# Side-chain swaps in an antibody Fv modelled against RecX

The target is the regulatory protein RecX from a Gammaproteobacteria bacterium.

Target sequence: MAAKPDTKIRDCIMRILARREHGVSEVRQKLAQRGFDKDRADHIIALFQKEDLISDARFAAAYVRSRRQRGYGPRHIEQTLSSKHVQAEDVVVALESFSDWANLALQTRTRRFGEALPIDFKEKSKQMRFLQQRGFSHDHIRFAMAEND

Starting Fv, with heavy (HC) and light (LC) chains each numbered sequentially: VH: DVQLQESGPSLVKPSQTLSLTCSVTGDTKSYIFWSWIRKFPGNRLEYMGYVAVFDITFYNPSLKSRISITRDTSKNQYYLDLNSVTTEDTATYYCANQRLEYWGQGTLVTVSA VL: DIVLTQSPATLSVTPGNSVSLSCRASQSVDENLHWYQQKSHESPRLLIKAAADRMSGIPSRFSGSGSGTDFTLSINSVETEDFGMYFCQQIEDPPSTFGGGTKLEIK

Predicted starting complex, target first:
Amino acid sequence: MAAKPDTKIRDCIMRILARREHGVSEVRQKLAQRGFDKDRADHIIALFQKEDLISDARFAAAYVRSRRQRGYGPRHIEQTLSSKHVQAEDVVVALESFSDWANLALQTRTRRFGEALPIDFKEKSKQMRFLQQRGFSHDHIRFAMAEND
Amino acid sequence: DVQLQESGPSLVKPSQTLSLTCSVTGDTKSYIFWSWIRKFPGNRLEYMGYVAVFDITFYNPSLKSRISITRDTSKNQYYLDLNSVTTEDTATYYCANQRLEYWGQGTLVTVSA
Amino acid sequence: DIVLTQSPATLSVTPGNSVSLSCRASQSVDENLHWYQQKSHESPRLLIKAAADRMSGIPSRFSGSGSGTDFTLSINSVETEDFGMYFCQQIEDPPSTFGGGTKLEIK
């Protein structure tokens, strides 16, 4: 049996992972919030990584799927994964696993504003700003606004 | 992708121990928790607990010290023992993977005098 | 334990119409709420995880929404294969708990 604090750390990590995939940074932060010693927490996290119980690659893939279903674009997703210290390599792989971002932008616009395209410049600008705030690229927004030139 | 199958007795007498086995096949190394859930007559579901790597367990407090969940990783088998059963333990018992994505077919266990 | 209250208990609908099923938690579960479908003589099937994340292979006519204490499962244009029981589950506070279910049946 590991030391009593290490057992509590392992139990806490298992409870965290039971909910969903987590990145290493997220697990570390949650353990710190619970008051666990940083060095002991990092040791146990490393064991979980070695056993493939924690994986930033799987976390990134799951995060991309969750966010795109909620109408978020790749720029938003990339910024969040980077802020969670996911390696750029894993972020790129996760984002490239989905290729239909332009159509997702169209669906996201339609869901919020309806299928009719705006004629008025102010309404068009409003819809484009919404898609930009959701993290869609310029090309995706042009497609969603039916500007295919 | 995993397949789960519950096995064990369909009839147990009051005060005895209910013992069930979950046999798992497929991509078993991708999953680290194995849960037991039961469904009572009347469509009430109860999460019973899990066993995981390092023999870490969680048990629903409603089952207190009556429940034990264990594993034999070499056989990819996971075991539920529920002690001192009563007629109120009559239910369909399911095993499932972590996050309850894959479920066994369920086995009805009747506790009857 | 967190109590999940599902309403209505039974919902009768003509195929092609849309429905909404409610799940209310006795305290906040954040977004840690799952939805399951269970048809007669079948095991539960996870439809939606984390309030709104539809599982792979689940038709797009199913959608989930909500956070905190109030959650909704929506089925747009109900099909005949959709009839059965629907359960919500919280995974925020152990032990995990389920709602009492909503039976979706043909009108």

All structures and effects described here come from computational prediction, and none has been confirmed by experiment.

## Step 1: LC E92S

The predicted effect of LC E92S, in CDR-L3, is negative. In the starting design, LC Glu92 engages target Arg19 through both a backbone hydrogen bond and a salt bridge. Serine is short and neutral, so it cannot preserve the charge pairing. That loss is a plausible cause, although the variant yields no reliable bound structure to confirm it. The starting design remains the incumbent, the best design so far and the basis for the next swap.

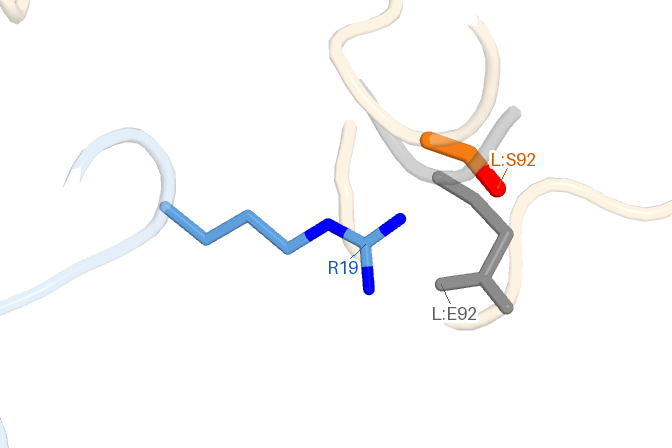
LC E92S beside target Arg19, with the old side chain in gray, the new one in orange and the target in blue. Dashes in these pictures mark polar contacts in a single prediction; some don't hold up in repeat predictions, and the text doesn't count them.

## Step 2: HC Y50F

With HC Y50F in CDR-H2, the modelled interface deteriorates. HC Tyr50 only grazes target Met14, and the swap removes nothing but its hydroxyl, yet the variant cannot be placed on the target with confidence. So faint a contact does not explain the result. The hydroxyl may help organize the antibody's own binding surface. Tyrosine stays.

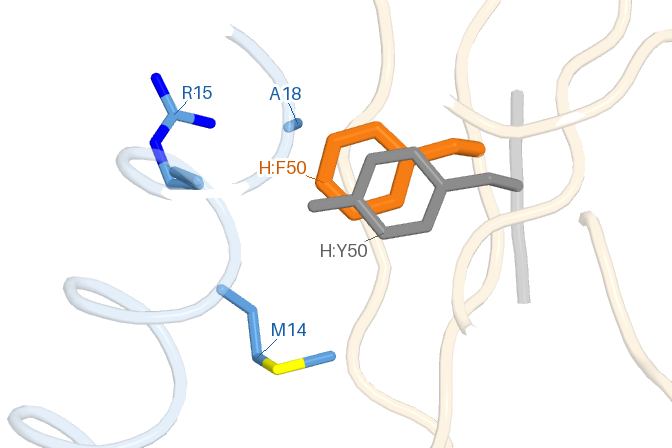
HC Y50F with target Met14, Arg15 and Ala18.

## Step 3: HC F33Y

Adding a hydroxyl in CDR-H1 through HC F33Y is predicted to weaken binding. HC Phe33 rests against Ala18, a small nonpolar residue on a target helix. The tyrosine's contacts are uncertain, but a polar group would probably be costly here if it had to shed water without finding a hydrogen-bond partner. The incumbent keeps phenylalanine.

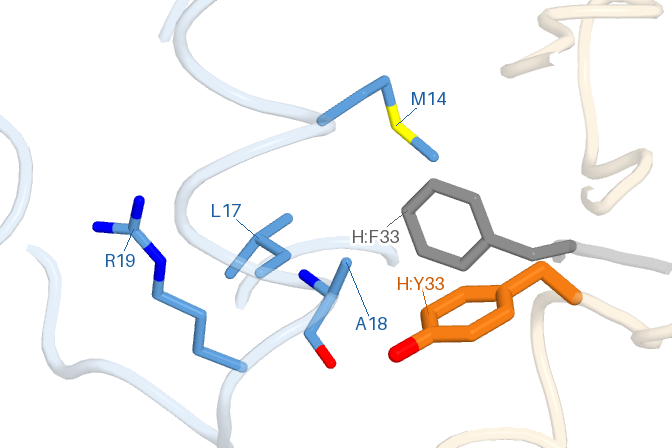
HC F33Y with target Met14, Leu17, Ala18 and Arg19.

## Step 4: LC A50P

LC A50P, in CDR-L2, is predicted to impair binding and is discarded. LC Ala50 uses its backbone to hydrogen-bond with target Arg70. Proline restricts backbone geometry and lacks an amide hydrogen, so it may distort a loop that also meets target Ser66 and Gln69. This remains an inference, because no dependable pose emerges for the variant.

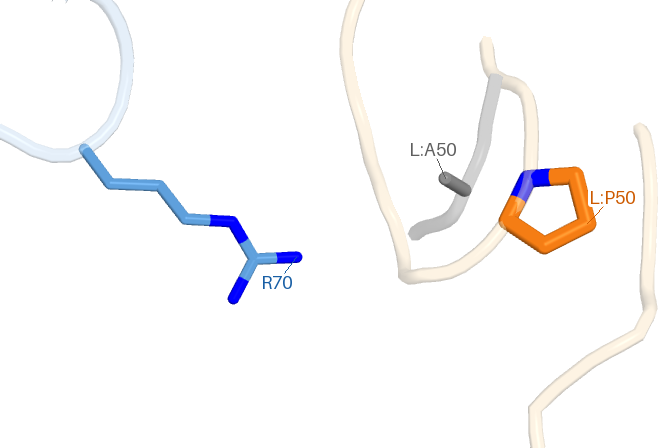
LC A50P beside target Arg70.

## Step 5: HC A52E

The CDR-H2 swap HC A52E has a negative predicted effect. The methyl group of HC Ala52 lies against target Met14, while the glutamate variant has no trustworthy bound arrangement. A longer, charged side chain probably fits poorly beside methionine's nonpolar surface, though size and charge cannot be separated here. Alanine is retained.

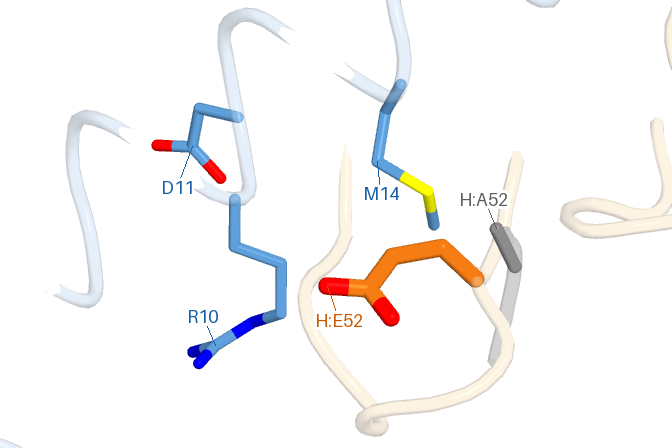
HC A52E with target Arg10, Asp11 and Met14.

## Step 6: LC R54S

LC R54S leaves predicted binding essentially unchanged. In CDR-L2, LC Arg54 hydrogen-bonds to target Gln69 through its backbone, and serine does the same. A main-chain contact can survive a drastic change of side chain, which probably accounts for the tolerance. Elsewhere, LC Pro94 loses touch with target Arg15 at no evident net cost. With nothing gained, the incumbent stands.

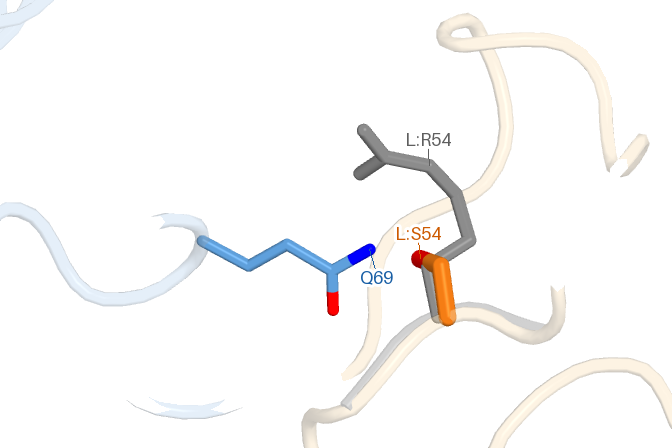
LC R54S beside target Gln69.

## Step 7: HC I32S

The modelled interface deteriorates under HC I32S. In the incumbent, HC Ile32 of CDR-H1 nestles against a hydrophobic patch formed by target Met14, Leu17 and Leu53. Small, polar serine would be expected to cover much less of that patch, although the variant's structure is too uncertain to show what remains. Isoleucine stays.

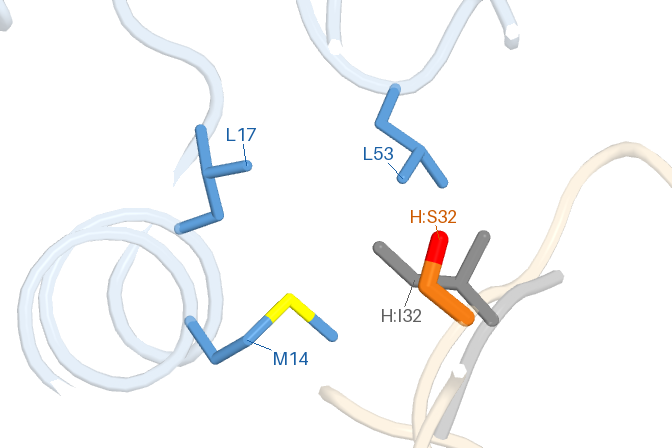
HC I32S with target Met14, Leu17 and Leu53.

## Step 8: LC A52M

LC A52M, in CDR-L2, is predicted to strengthen binding. LC Ala52 scarcely reaches target Arg70, whereas methionine lies against it. Arginine offers a hydrocarbon stem and a flat guanidinium face as well as a charge, and a flexible nonpolar chain can settle on such surfaces. This packing plausibly complements the salt bridges that LC Glu31 and LC Asp53 make with the same residue. The contact between LC Pro94 and target Arg15 drops out, but the variant becomes the incumbent.

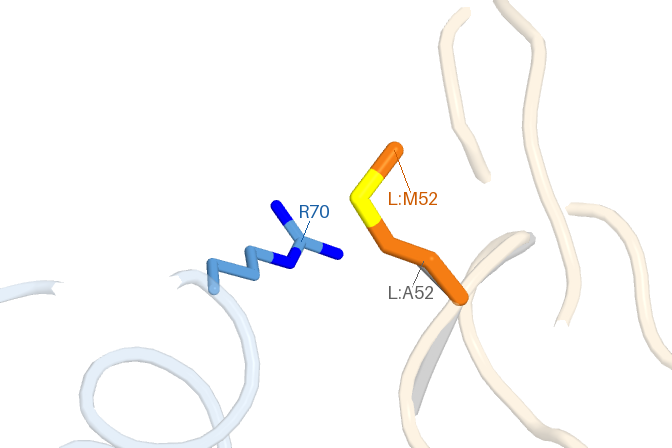
LC A52M beside target Arg70.

## Step 9: LC S56Q

The predicted effect of LC S56Q is neutral. LC Ser56, at the end of CDR-L2, only brushes target Arg65, and the longer glutamine finds no lasting partner on the target. The position appears too peripheral for this swap to matter, and it is not carried forward.

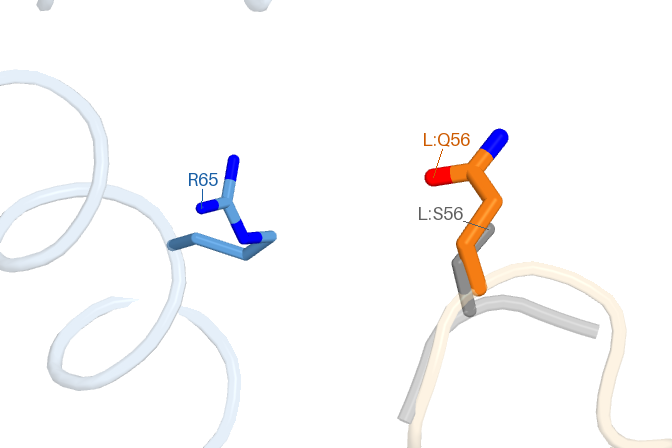
LC S56Q near target Arg65.

## Step 10: LC I91E

LC I91E, in CDR-L3, is predicted to impair binding severely. LC Ile91 presses against target Arg19 and also hydrogen-bonds to it through the backbone. With glutamate, the prediction settles on no credible complex.

An acid beside an arginine may look attractive, but this position seems to supply nonpolar packing. The swap would remove that surface and put a second negative charge next to LC Glu92, possibly where water has little access. The incumbent is unchanged.

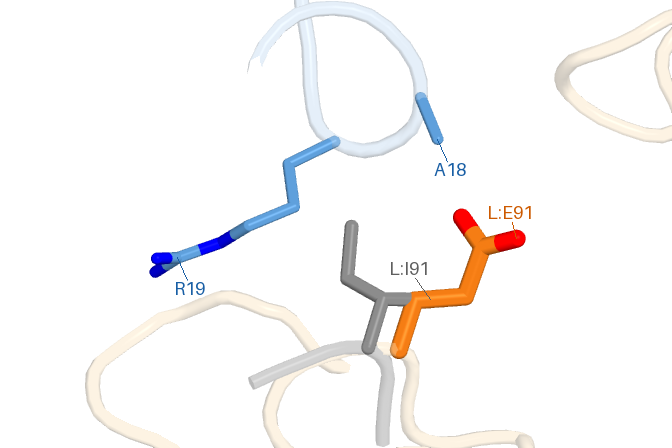
LC I91E with target Ala18 and Arg19.

## Step 11: LC A50Q

With LC A50Q, the modelled interface improves greatly. Glutamine keeps the backbone hydrogen bond that alanine makes to target Arg70, and its side chain adds a hydrogen bond to the backbone of target Arg19. It thus links parts of the target that lie far apart in sequence. Elsewhere, LC Asn32 comes to rest against target Arg19, and HC Phe54 gains contact with target Glu51 and Leu53.

The new link may help seat the whole Fv. The position evidently has room for a larger residue, which suggests that proline's difficulty in step 4 lies in its backbone. The incumbent now carries LC A50Q + LC A52M.

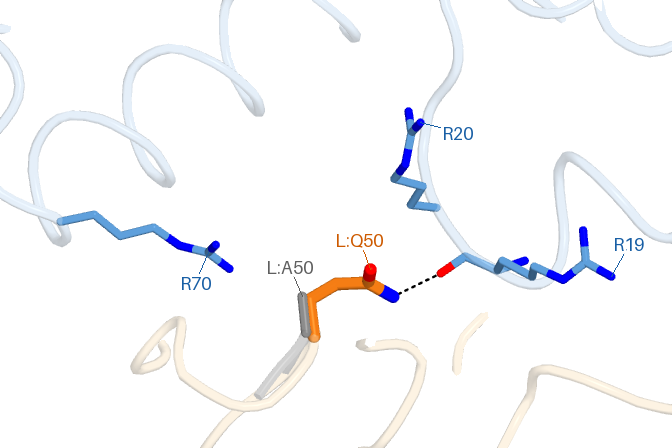
LC A50Q with target Arg19, Arg20 and Arg70.

## Step 12: LC P94Y

Predicted binding holds about steady after LC P94Y in CDR-L3. In the current incumbent, LC Pro94 again touches target Arg15, and tyrosine does likewise.

The heavy-chain contacts shift. HC Ile32 gains target Met14, HC Phe54 gains target Arg10, and HC Arg99 gains target Ala18. Meanwhile, HC Tyr50 loses target Met14, and HC Phe54 loses target Glu51 and Leu53. These changes appear to cancel, and proline is kept.

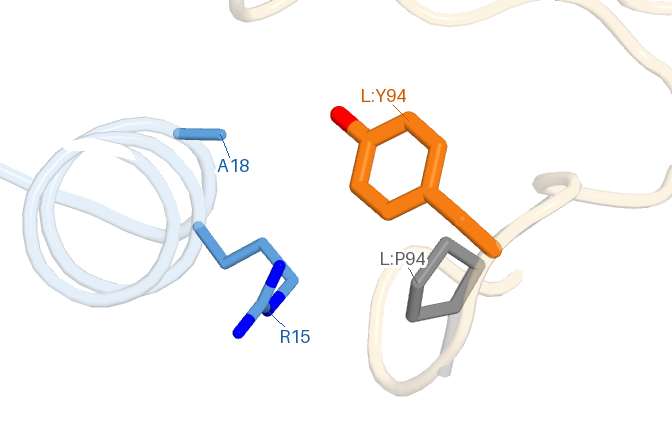
LC P94Y with target Arg15 and Ala18.

## Step 13: HC F33L

For HC F33L, the predicted effect is negative. HC Phe33 now contacts target Met14 as well as Ala18, and leucine reaches both. HC Ile32 gains contact with target Met14, but HC Phe54 parts from target Glu51, and LC Asn32 from target Arg19.

Touching the same residues need not mean fitting them equally well. Together with step 3, the result suggests a preference for a flat aromatic ring with no polar tip. Phenylalanine stays.

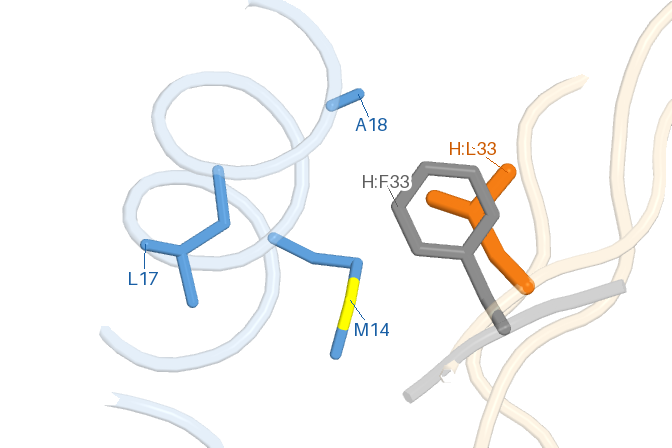
HC F33L with target Met14, Leu17 and Ala18.

## Step 14: HC Q98L

HC Q98L, in CDR-H3, is predicted to improve binding. HC Gln98 has no consistent contact with the target, while leucine settles against target Ala18. HC Phe33 exchanges its contact with target Ala18 for one with target Leu53, which HC Phe54 relinquishes. HC Arg99 also loses its hydrogen bond to the backbone of target Arg20.

Covering the nonpolar helix face with a hydrophobic side chain apparently outweighs these losses, and the swap joins the incumbent.

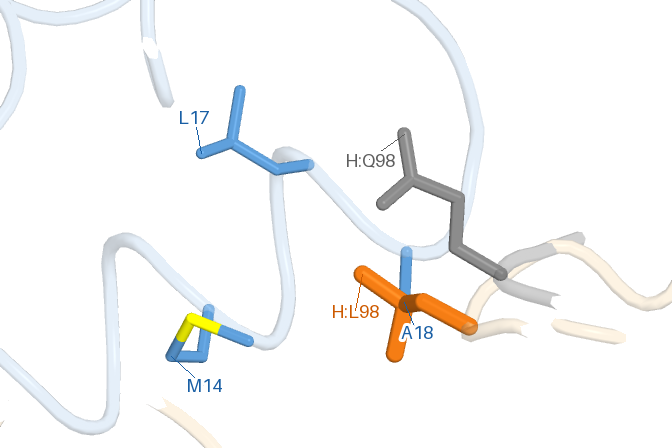
HC Q98L with target Met14, Leu17 and Ala18.

## Step 15: HC Y50I

The swap HC Y50I is predicted to weaken binding. HC Tyr50 by now lies against target Met14, and isoleucine preserves that contact. HC Leu98 gains target Leu17, but HC Ala52 loses target Met14 and HC Val53 loses target Leu53.

The branched side chain may unsettle its CDR-H2 neighbors. Since phenylalanine also falls short in step 2, hydrophobicity alone seems insufficient, and the hydroxyl that both replacements lack may matter. Tyrosine is retained.

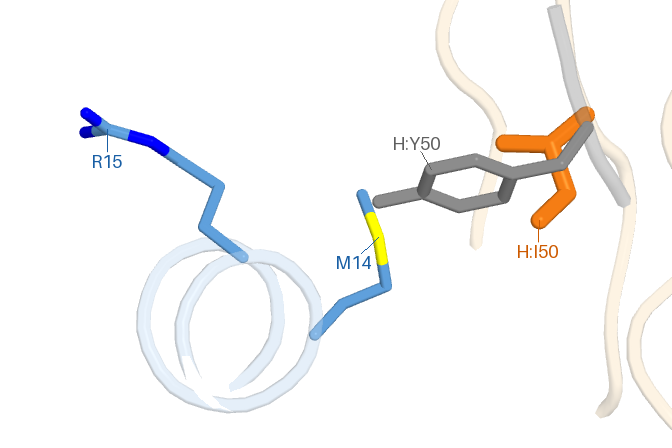
HC Y50I with target Met14 and Arg15.

## The resulting design

The best design overall is LC A50Q + LC A52M + HC Q98L. Its interface is modelled with confidence, and its predicted binding is greatly improved over the start.

Final sequence: VH: DVQLQESGPSLVKPSQTLSLTCSVTGDTKSYIFWSWIRKFPGNRLEYMGYVAVFDITFYNPSLKSRISITRDTSKNQYYLDLNSVTTEDTATYYCANLRLEYWGQGTLVTVSA VL: DIVLTQSPATLSVTPGNSVSLSCRASQSVDENLHWYQQKSHESPRLLIKQAMDRMSGIPSRFSGSGSGTDFTLSINSVETEDFGMYFCQQIEDPPSTFGGGTKLEIK

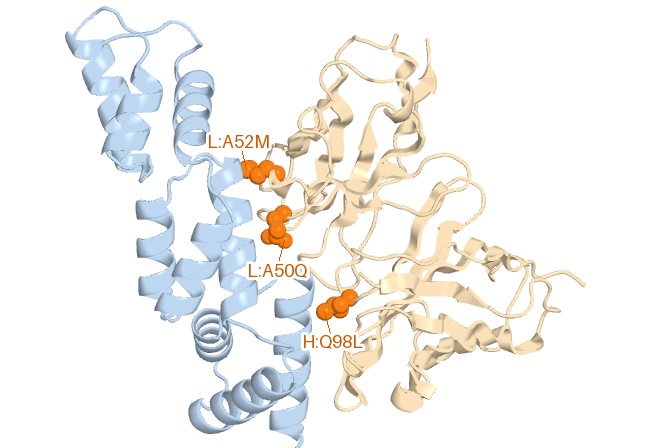
The final complex, with RecX in pale blue, the Fv in pale orange and the side chains of LC A50Q + LC A52M + HC Q98L as orange spheres.

## What RecX wants from a binder

The predictions favor nonpolar cover over target Met14, Ala18, Phe48 and Leu53. The heavy chain supplies it with phenylalanine at HC 33, tyrosine at HC 50, a small alanine at HC 52 and leucine at HC 98, supported by the untested HC Val53, Phe54 and Ile56. Isoleucine is preferred to serine at HC 32 in the starting design, although it is not among the final contacts.

Around target Arg19 and Arg70, the predictions favor packing combined with polar bonds. LC 91 suits a hydrophobic residue. LC 92 prefers glutamate to serine, though only its backbone bond persists in the final model. Glutamine at LC 50 bridges the two arginines, while methionine at LC 52 and the acids LC Glu31 and Asp53 surround target Arg70. HC Arg99, also untested, bonds to the backbone of target Leu17 and pairs with target Glu21. The swaps tried at LC 54, 56 and 94 make little difference.

The predictions disfavor added charge or polarity against the hydrophobic patch, aliphatic replacements for the rings at HC 33 and 50, loss of the HC Tyr50 hydroxyl, and proline at LC 50. Most of all, they disfavor glutamate at LC 91, despite the target arginine beside it.